User: A tryptophan sits on a strand of my target, a YjgF-like protein from leotiomyceta, close to a helix. How does this 93-residue minibinder engage that site?

Target: MSHLTYTSYEGYGQRSKKNLCITLPTPLLFYFLYSHHPGGWDRETDKIEREINAQIERAFENVEHNLKTAGAKGWQDVYFIRSYHLPINDEAMEAMVRCLKKYCPDHQPAWTALGINRLAFDDMRVEIEVEAHVPGERI

Starting design: QRFSSSFDLREVQNAAKNFVKRIFNAFGFDDTDALFADFDPTAFRFYHAPGGDVWRARVELPDGSIVSFRFAVQADGSLEIIMFSFRRPPARR

Structure prediction before any mutation:
């Protein structure tokens, strides 16, 4: 049986049957969380914010929610971000930096951004994956 | 979209520096001016696969920050950023 824990959260994750967090136990009293959220969806309506600043802000909100559902405190536990952009441009980068400063005021996660040709839905312009470290219970 | 005759390596080095400085300026880090005051553009490591039009670059700054990125050079000499990675060392306590 897998030692991995898979978590769905209310809204998109539950309706789409997607596991949005994976926990990796370690012997050093912490957990790694991988969180994937496909974009700036409203969790109640499945409506995508079409304006890029709003879509990115919603994506950060959804990642925060997903991390808390999986047992983290939120973005403060994130050490690595991978973002996917359609396209990488100044407006998207500025919005990402603004959100990173807002949600991670006390630390600087490593950040990789990729330009891509397509996301799952026509209105998606961003997708965010994170890795978080949760100090916690003994392994 | 030209590799050799369209631009000078020194021009690519300067464009790469400007991109990295733009990241630092966007975050508003206090030490940005100090890091870039005498920045030596030859600190970049570049790679360009034969027959490809995509460049890879990597730089480590004096504070231990690392930026790596992939880009294409446009006909006007500007960079089209395809991806980048940015890592900054933790604060010193």
């Amino acid at each position: 049986m897998s030692h991995l824990t898979y978590t769905s959260y209310e809204g998109y994750g539950q309706r789409s049957k997607k596991n949005l967090c994976i926990t990796l136990p370690t012997p050093l009293l912490f957990y790694f969380l991988y969180s994937h959220h496909p974009g700036g969806w409203d969790r109640e309506t499945d409506k995508i914010e079409r304006e890029i600043n709003a879509q990115i802000e919603r994506a950060f909100e959804n990642v925060e929610h997903n991390l808390k559902t999986a047992g983290a405190k939120g973005w403060q536990d994130v050490y690595f971000i991978r973002s996917y952009h359609l396209p990488i441009n100044d407006e998207a980068m500025e919005a990402m930096v603004r959100c990173l400063k807002k949600y991670c005021p006390d630390h600087q996660p490593a950040w990789t951004a990729l330009g891509i040709n397509r996301l799952a839905f026509d209105d998606m312009r961003v997708e965010i994956e994170v890795e978080a470290h949760v100090p916690g219970e003994r392994i | 979209q030209r590799f050799s005759s369209s631009f000078d390596l020194r021009e690519v080095q300067n464009a790469a520096k400007n991109f990295v400085k733009r990241i630092f300026n966007a975050f508003g880090f206090d030490d940005t001016d100090a890091l870039f005051a005498d920045f030596d553009p030859t600190a970049f490591r570049f790679y360009h696969a034969p027959g490809g039009d995509v460049w890879r670059a990597r730089v480590e700054l004096p504070d231990g920050s690392i930026v790596s990125f992939r880009f294409a050079v446009q006909a006007d000499g500007s960079l089209e950023i395809i991806m980048f990675s940015f890592r900054r060392p933790p604060a010193r306590r």

Model: The binder's fourth strand pairs with the target strand running from that tryptophan, Trp111, to Gly115. Its first helix meets the target helix bearing Met93 and Val97. All structures and binding effects here are computational predictions, with no experimental measurements behind them. Each variant is compared with the working design, the best one so far.

User: The binder's Phe84 rests against target Met93, Trp111 and Ala113, and shares a backbone hydrogen bond with Ala113. What does F84V do?

Model: It is predicted to impair binding severely, and the binder has no reliable placement. Valine is probably too short to fill the space between the target's helix and strand.

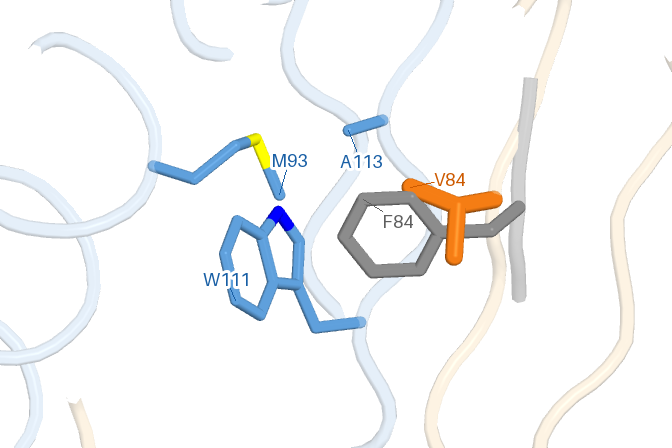
F84V near target Met93, Trp111 and Ala113, with the old side chain gray, the new one orange and target residues blue. Only one of the repeated predictions is pictured each time, with dashes for its possible hydrogen bonds; the description keeps to bonds found in a majority of the models.

User: And F86W? The binder's Phe86 makes a backbone hydrogen bond with target Trp111.

Model: This variant underperforms badly in silico, with no trustworthy docked arrangement. A backbone bond alone doesn't explain that, though the larger ring may crowd its surroundings.

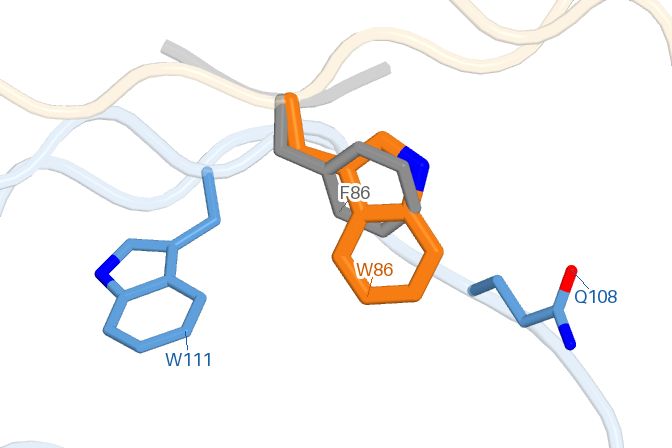
F86W beside target Gln108 and Trp111.

User: What about F84H, replacing the ring that touches target Met93, Trp111 and Ala113?

Model: It is expected to hurt. Histidine keeps those contacts and the backbone bond, so a flat ring seems to fit, but a smaller, more polar one likely suits this greasy patch less well.

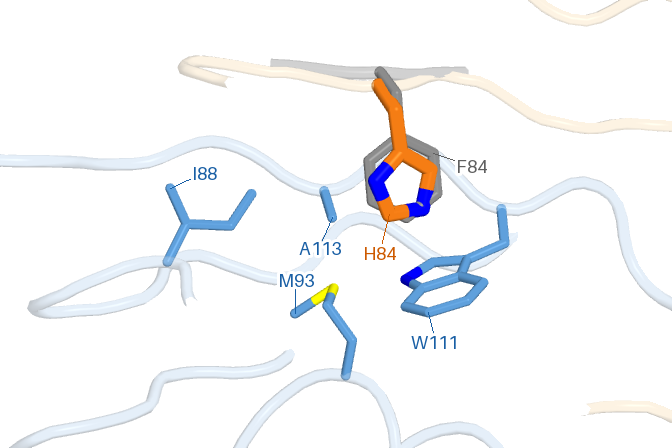
F84H among target Ile88, Met93, Trp111 and Ala113.

User: The binder's Ser85 lies against target Thr112 and hydrogen-bonds to it. How does S85A fare?

Model: It is predicted to be harmless, with no gain either. Alanine still touches Thr112 but loses the hydrogen bond, suggesting that serine's hydroxyl contributes little.

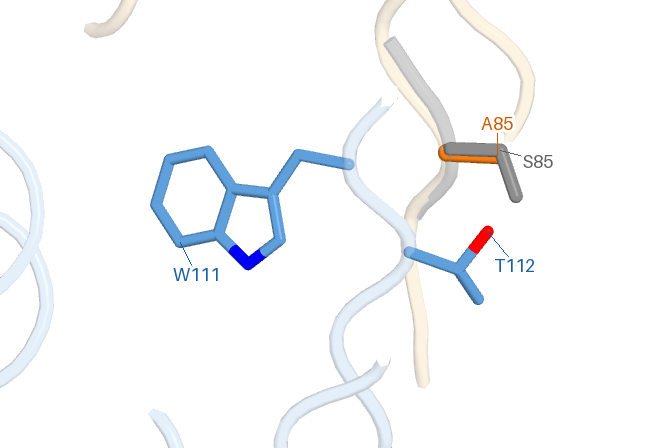
S85A next to target Trp111 and Thr112.

User: What if F84D puts aspartate where phenylalanine meets target Met93, Trp111 and Ala113?

Model: The variant is far inferior by the score, and its position on the target is uncertain. Burying a charge among nonpolar groups is probably costly. Together, the mutations here point to a need for a large hydrophobic side chain.

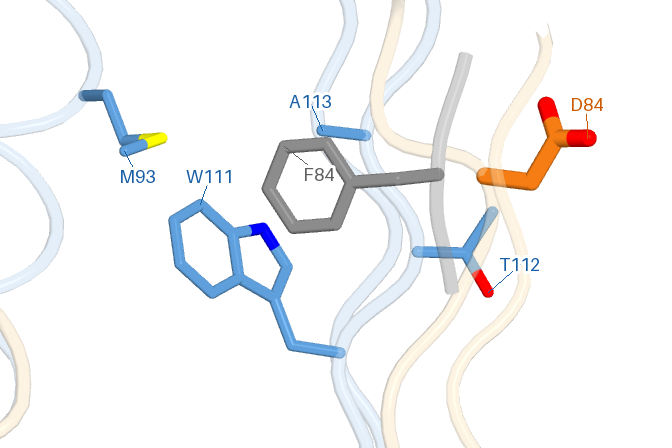
F84D laid onto the earlier design's pose, with target Met93, Trp111, Thr112 and Ala113.

User: How about S85H, at the serine that hydrogen-bonds to target Thr112?

Model: This is predicted to improve binding, and it joins the working design. His85 also hydrogen-bonds to Thr112. Since alanine matches serine without any such bond, histidine may offer better reach or geometry, though the contacts don't settle it.

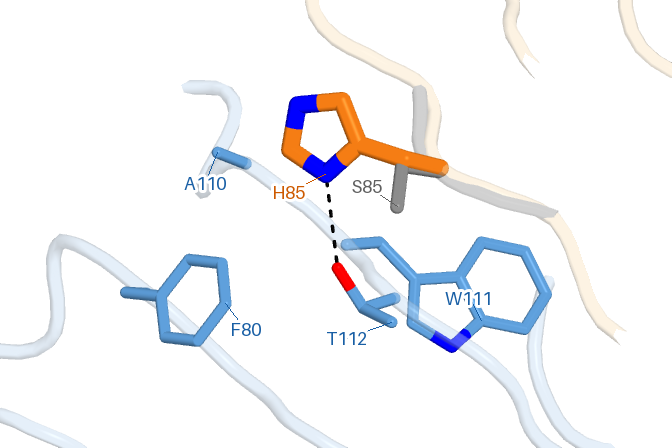
S85H with target Phe80, Ala110, Trp111 and Thr112.

User: On the binder's first helix, Arg22 forms a salt bridge with target Asp90. What happens with R22I?

Model: It is predicted to be harmful. Ile22 makes no lasting contact with the target, and losing the charge pair is the likely cost.

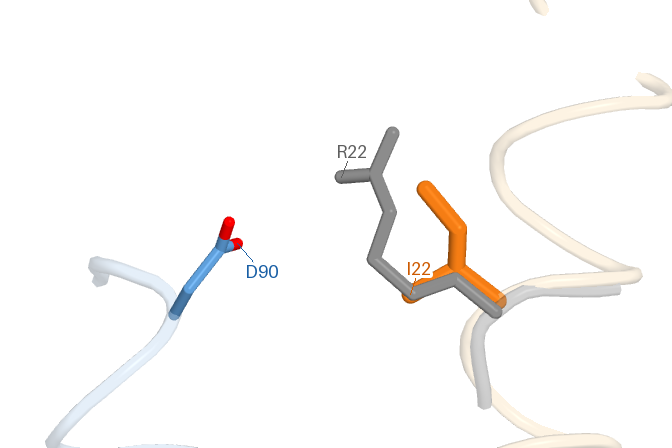
R22I opposite target Asp90.

User: Binder Met83, on the fourth strand, leans on target Leu114. What comes of M83F?

Model: The score is essentially unchanged, so methionine stays. Phe83 touches both Thr112 and Leu114, and binder Phe19 comes against target Met93. Extra contacts evidently need not bring a predicted benefit.

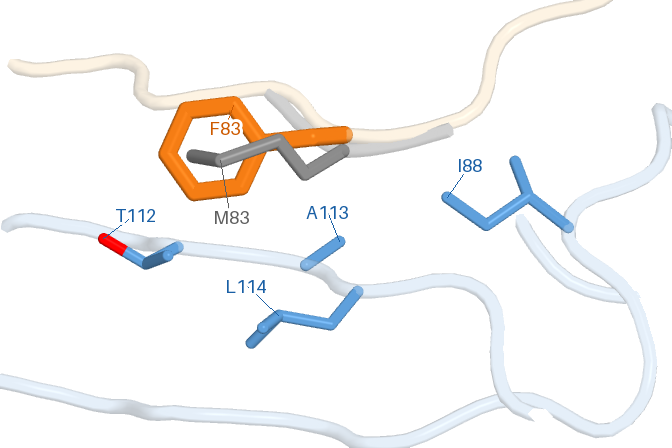
M83F near target Ile88, Thr112, Ala113 and Leu114.

User: And A26L, where the binder's helical Ala26 touches target Val97?

Model: It outperforms the working design in silico and is carried forward alongside S85H. Leu26 reaches Met93 and Glu94 as well as Val97, and binder Phe19 settles against Met93. The longer nonpolar side chain probably fills space that alanine leaves between the helices.

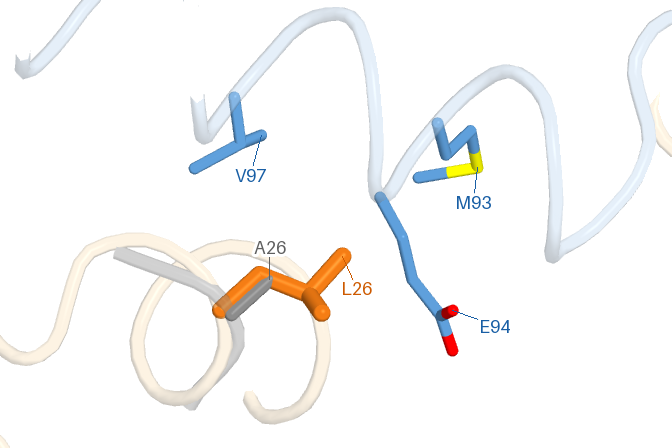
A26L facing target Met93, Glu94 and Val97.

User: Phe36, in the binder's second helix, has no persistent contact with the target. What does F36L do?

Model: It is expected to hurt a great deal. Leu36 doesn't touch the target either, but binder Phe27 loses its packing against target Leu100 and Lys101. New contacts, from binder Arg22 to Asp90, Leu26 to Lys101 and Phe84 to Ile88, don't compensate. Phe36 may support the fold that positions the first helix.

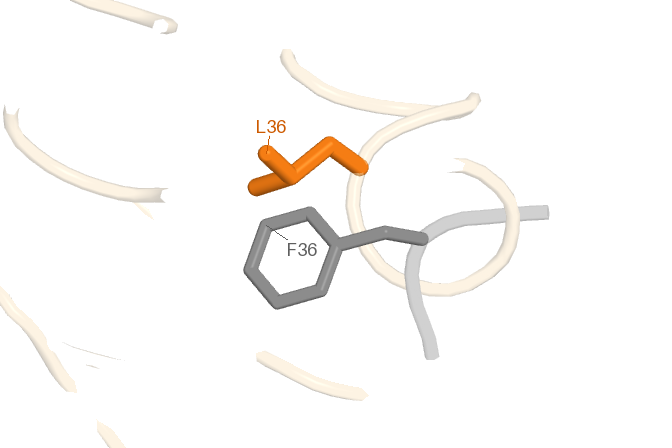
F36L, with no target residue close enough to draw.

User: Ile23, in the binder's first helix, only grazes target Met93. What about I23R?

Model: The variant is much inferior by the score. Arg23 also just brushes Met93. Binder Met83 gains contact with target Thr112, but Phe19 and Leu26 come away from Met93, and Arg22 loses a salt bridge that the working design makes with target Glu94. A long, charged side chain probably disturbs how this helix sits.

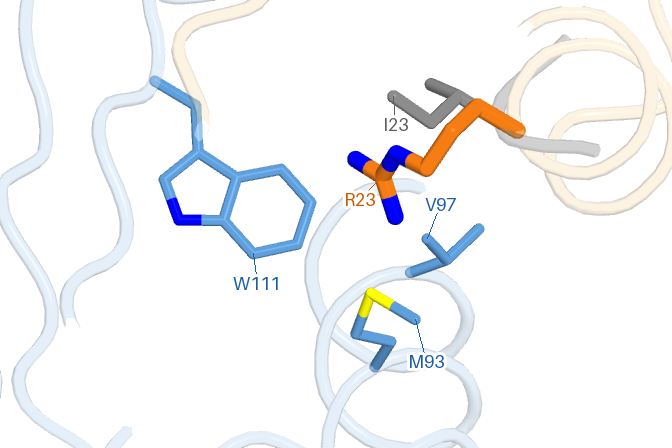
I23R near target Met93, Val97 and Trp111.

User: The binder's Ile82 shares a backbone hydrogen bond with target Gly115. How does I82D compare?

Model: It is predicted to leave binding about the same, and is not kept. Asp82 retains the bond, while target Ile88 trades its contact with binder Ile81 for one with Phe84. This position seems to work mainly through its backbone.

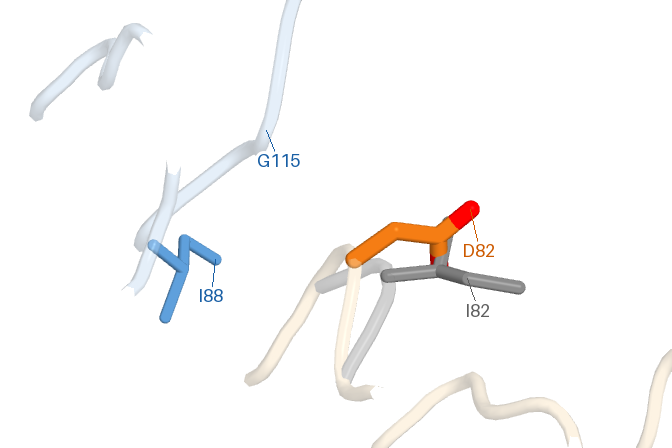
I82D with target Ile88 and Gly115.

User: R87E reverses the charge of a binder residue resting on target Ala110. What is the result?

Model: It is expected to neither help nor hurt, so arginine remains. Glu87 still lies against Ala110, suggesting that the sign of the charge matters little here.

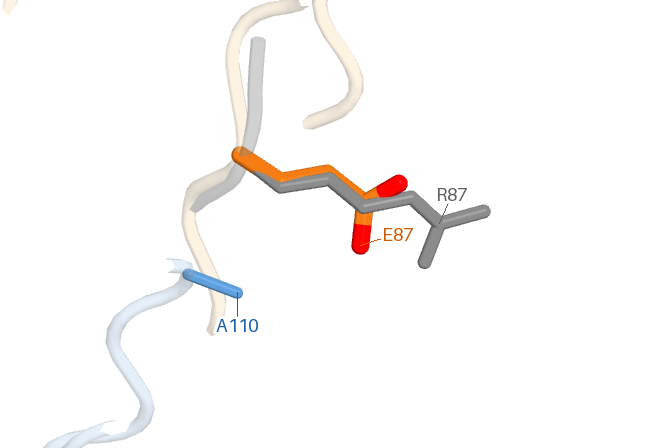
R87E beside target Ala110.

User: And K21A? Lys21 is in the binder's first helix and has no regular target partner.

Model: The two designs perform alike in silico, and lysine is retained. Ala21 has no partner either, consistent with a position outside the interface.

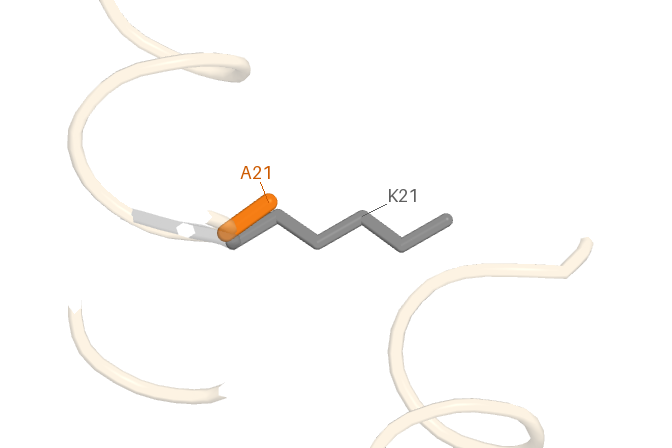
K21A, with no target residue near enough to show.

User: Binder Ile81, on the fourth strand, nestles against target Ile88. What does I81L do?

Model: It is predicted to impair binding. Leu81 scarcely reaches Ile88, and binder Leu26 leaves target Met93 while gaining a backbone hydrogen bond with Lys101. The two side chains are the same size, so the difference probably lies in shape.

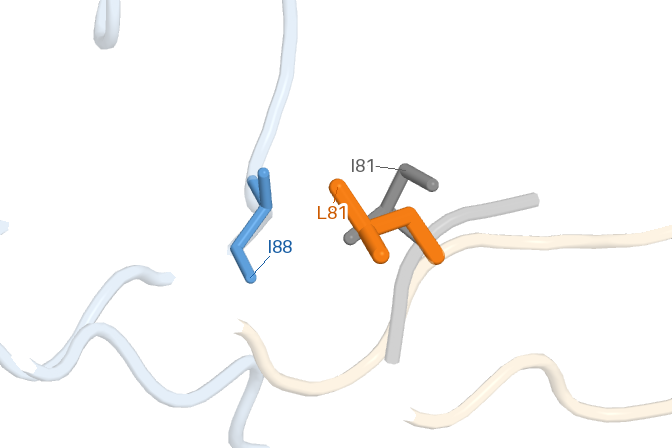
I81L next to target Ile88.

User: What about I81A, at that same contact with target Ile88?

Model: It underperforms in silico. Ala81 makes only glancing contact with Ile88, and Leu26 again loses Met93. Binder Arg22 gains packing against target Asp90, Met83 against Thr112, and His85 a hydrogen bond to the Trp111 backbone, but these don't make up the loss. Isoleucine's branching near the backbone, which leucine and alanine both lack, may suit the strand and its fit to Ile88.

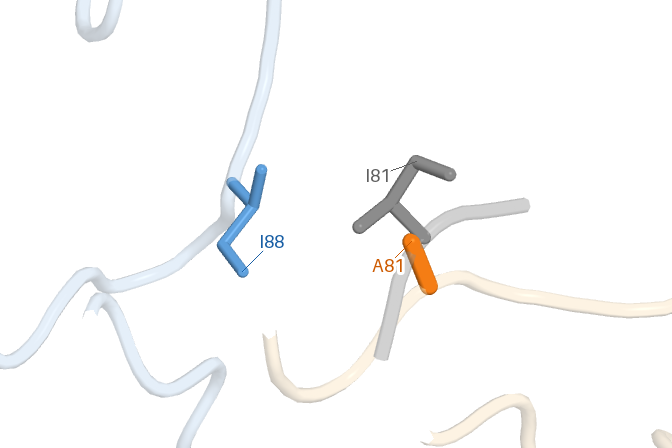
I81A next to target Ile88.

User: Which design comes out best overall?

Model: The one carrying S85H and A26L. It is far superior to the starting design by the score, and its interface is predicted with confidence.

Final design: QRFSSSFDLREVQNAAKNFVKRIFNLFGFDDTDALFADFDPTAFRFYHAPGGDVWRARVELPDGSIVSFRFAVQADGSLEIIMFHFRRPPARR

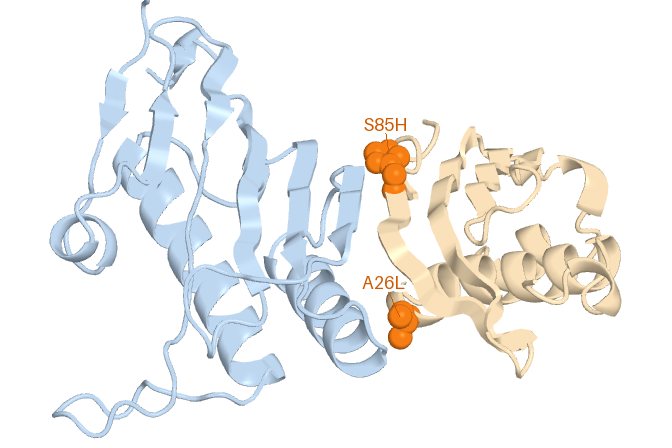
The final complex, with the target pale blue, the binder pale orange and the side chains that differ from the start as orange spheres.

User: So what does this target want from a binder?

Model: The predictions favor a strand that pairs with target Trp111, Ala113 and Gly115 through the backbones of binder residues 86, 84 and 82. Along it, they favor a large nonpolar ring, Phe84, against target Met93 and Trp111, with Ile81 against Ile88 and His85 hydrogen-bonding to Thr112. Binder positions 82, 83 and 87 tolerate the mutations tried.

On the binder's helix, they favor a positive Arg22 facing target Asp90 and Glu94, and a sizable hydrophobic Leu26 over Met93 and Val97. Binder Phe19 also touches Met93, and Phe27 spans Val97, Leu100, Lys101, Gln108 and Trp111, though neither is tested by mutation.

They argue against small, polar or charged side chains at binder position 84, tryptophan at 86, leucine or alanine at 81, and losing the charge at 22. They also favor keeping binder Ile23 and Phe36, which touch the target little or not at all but appear to hold the contacting residues in place.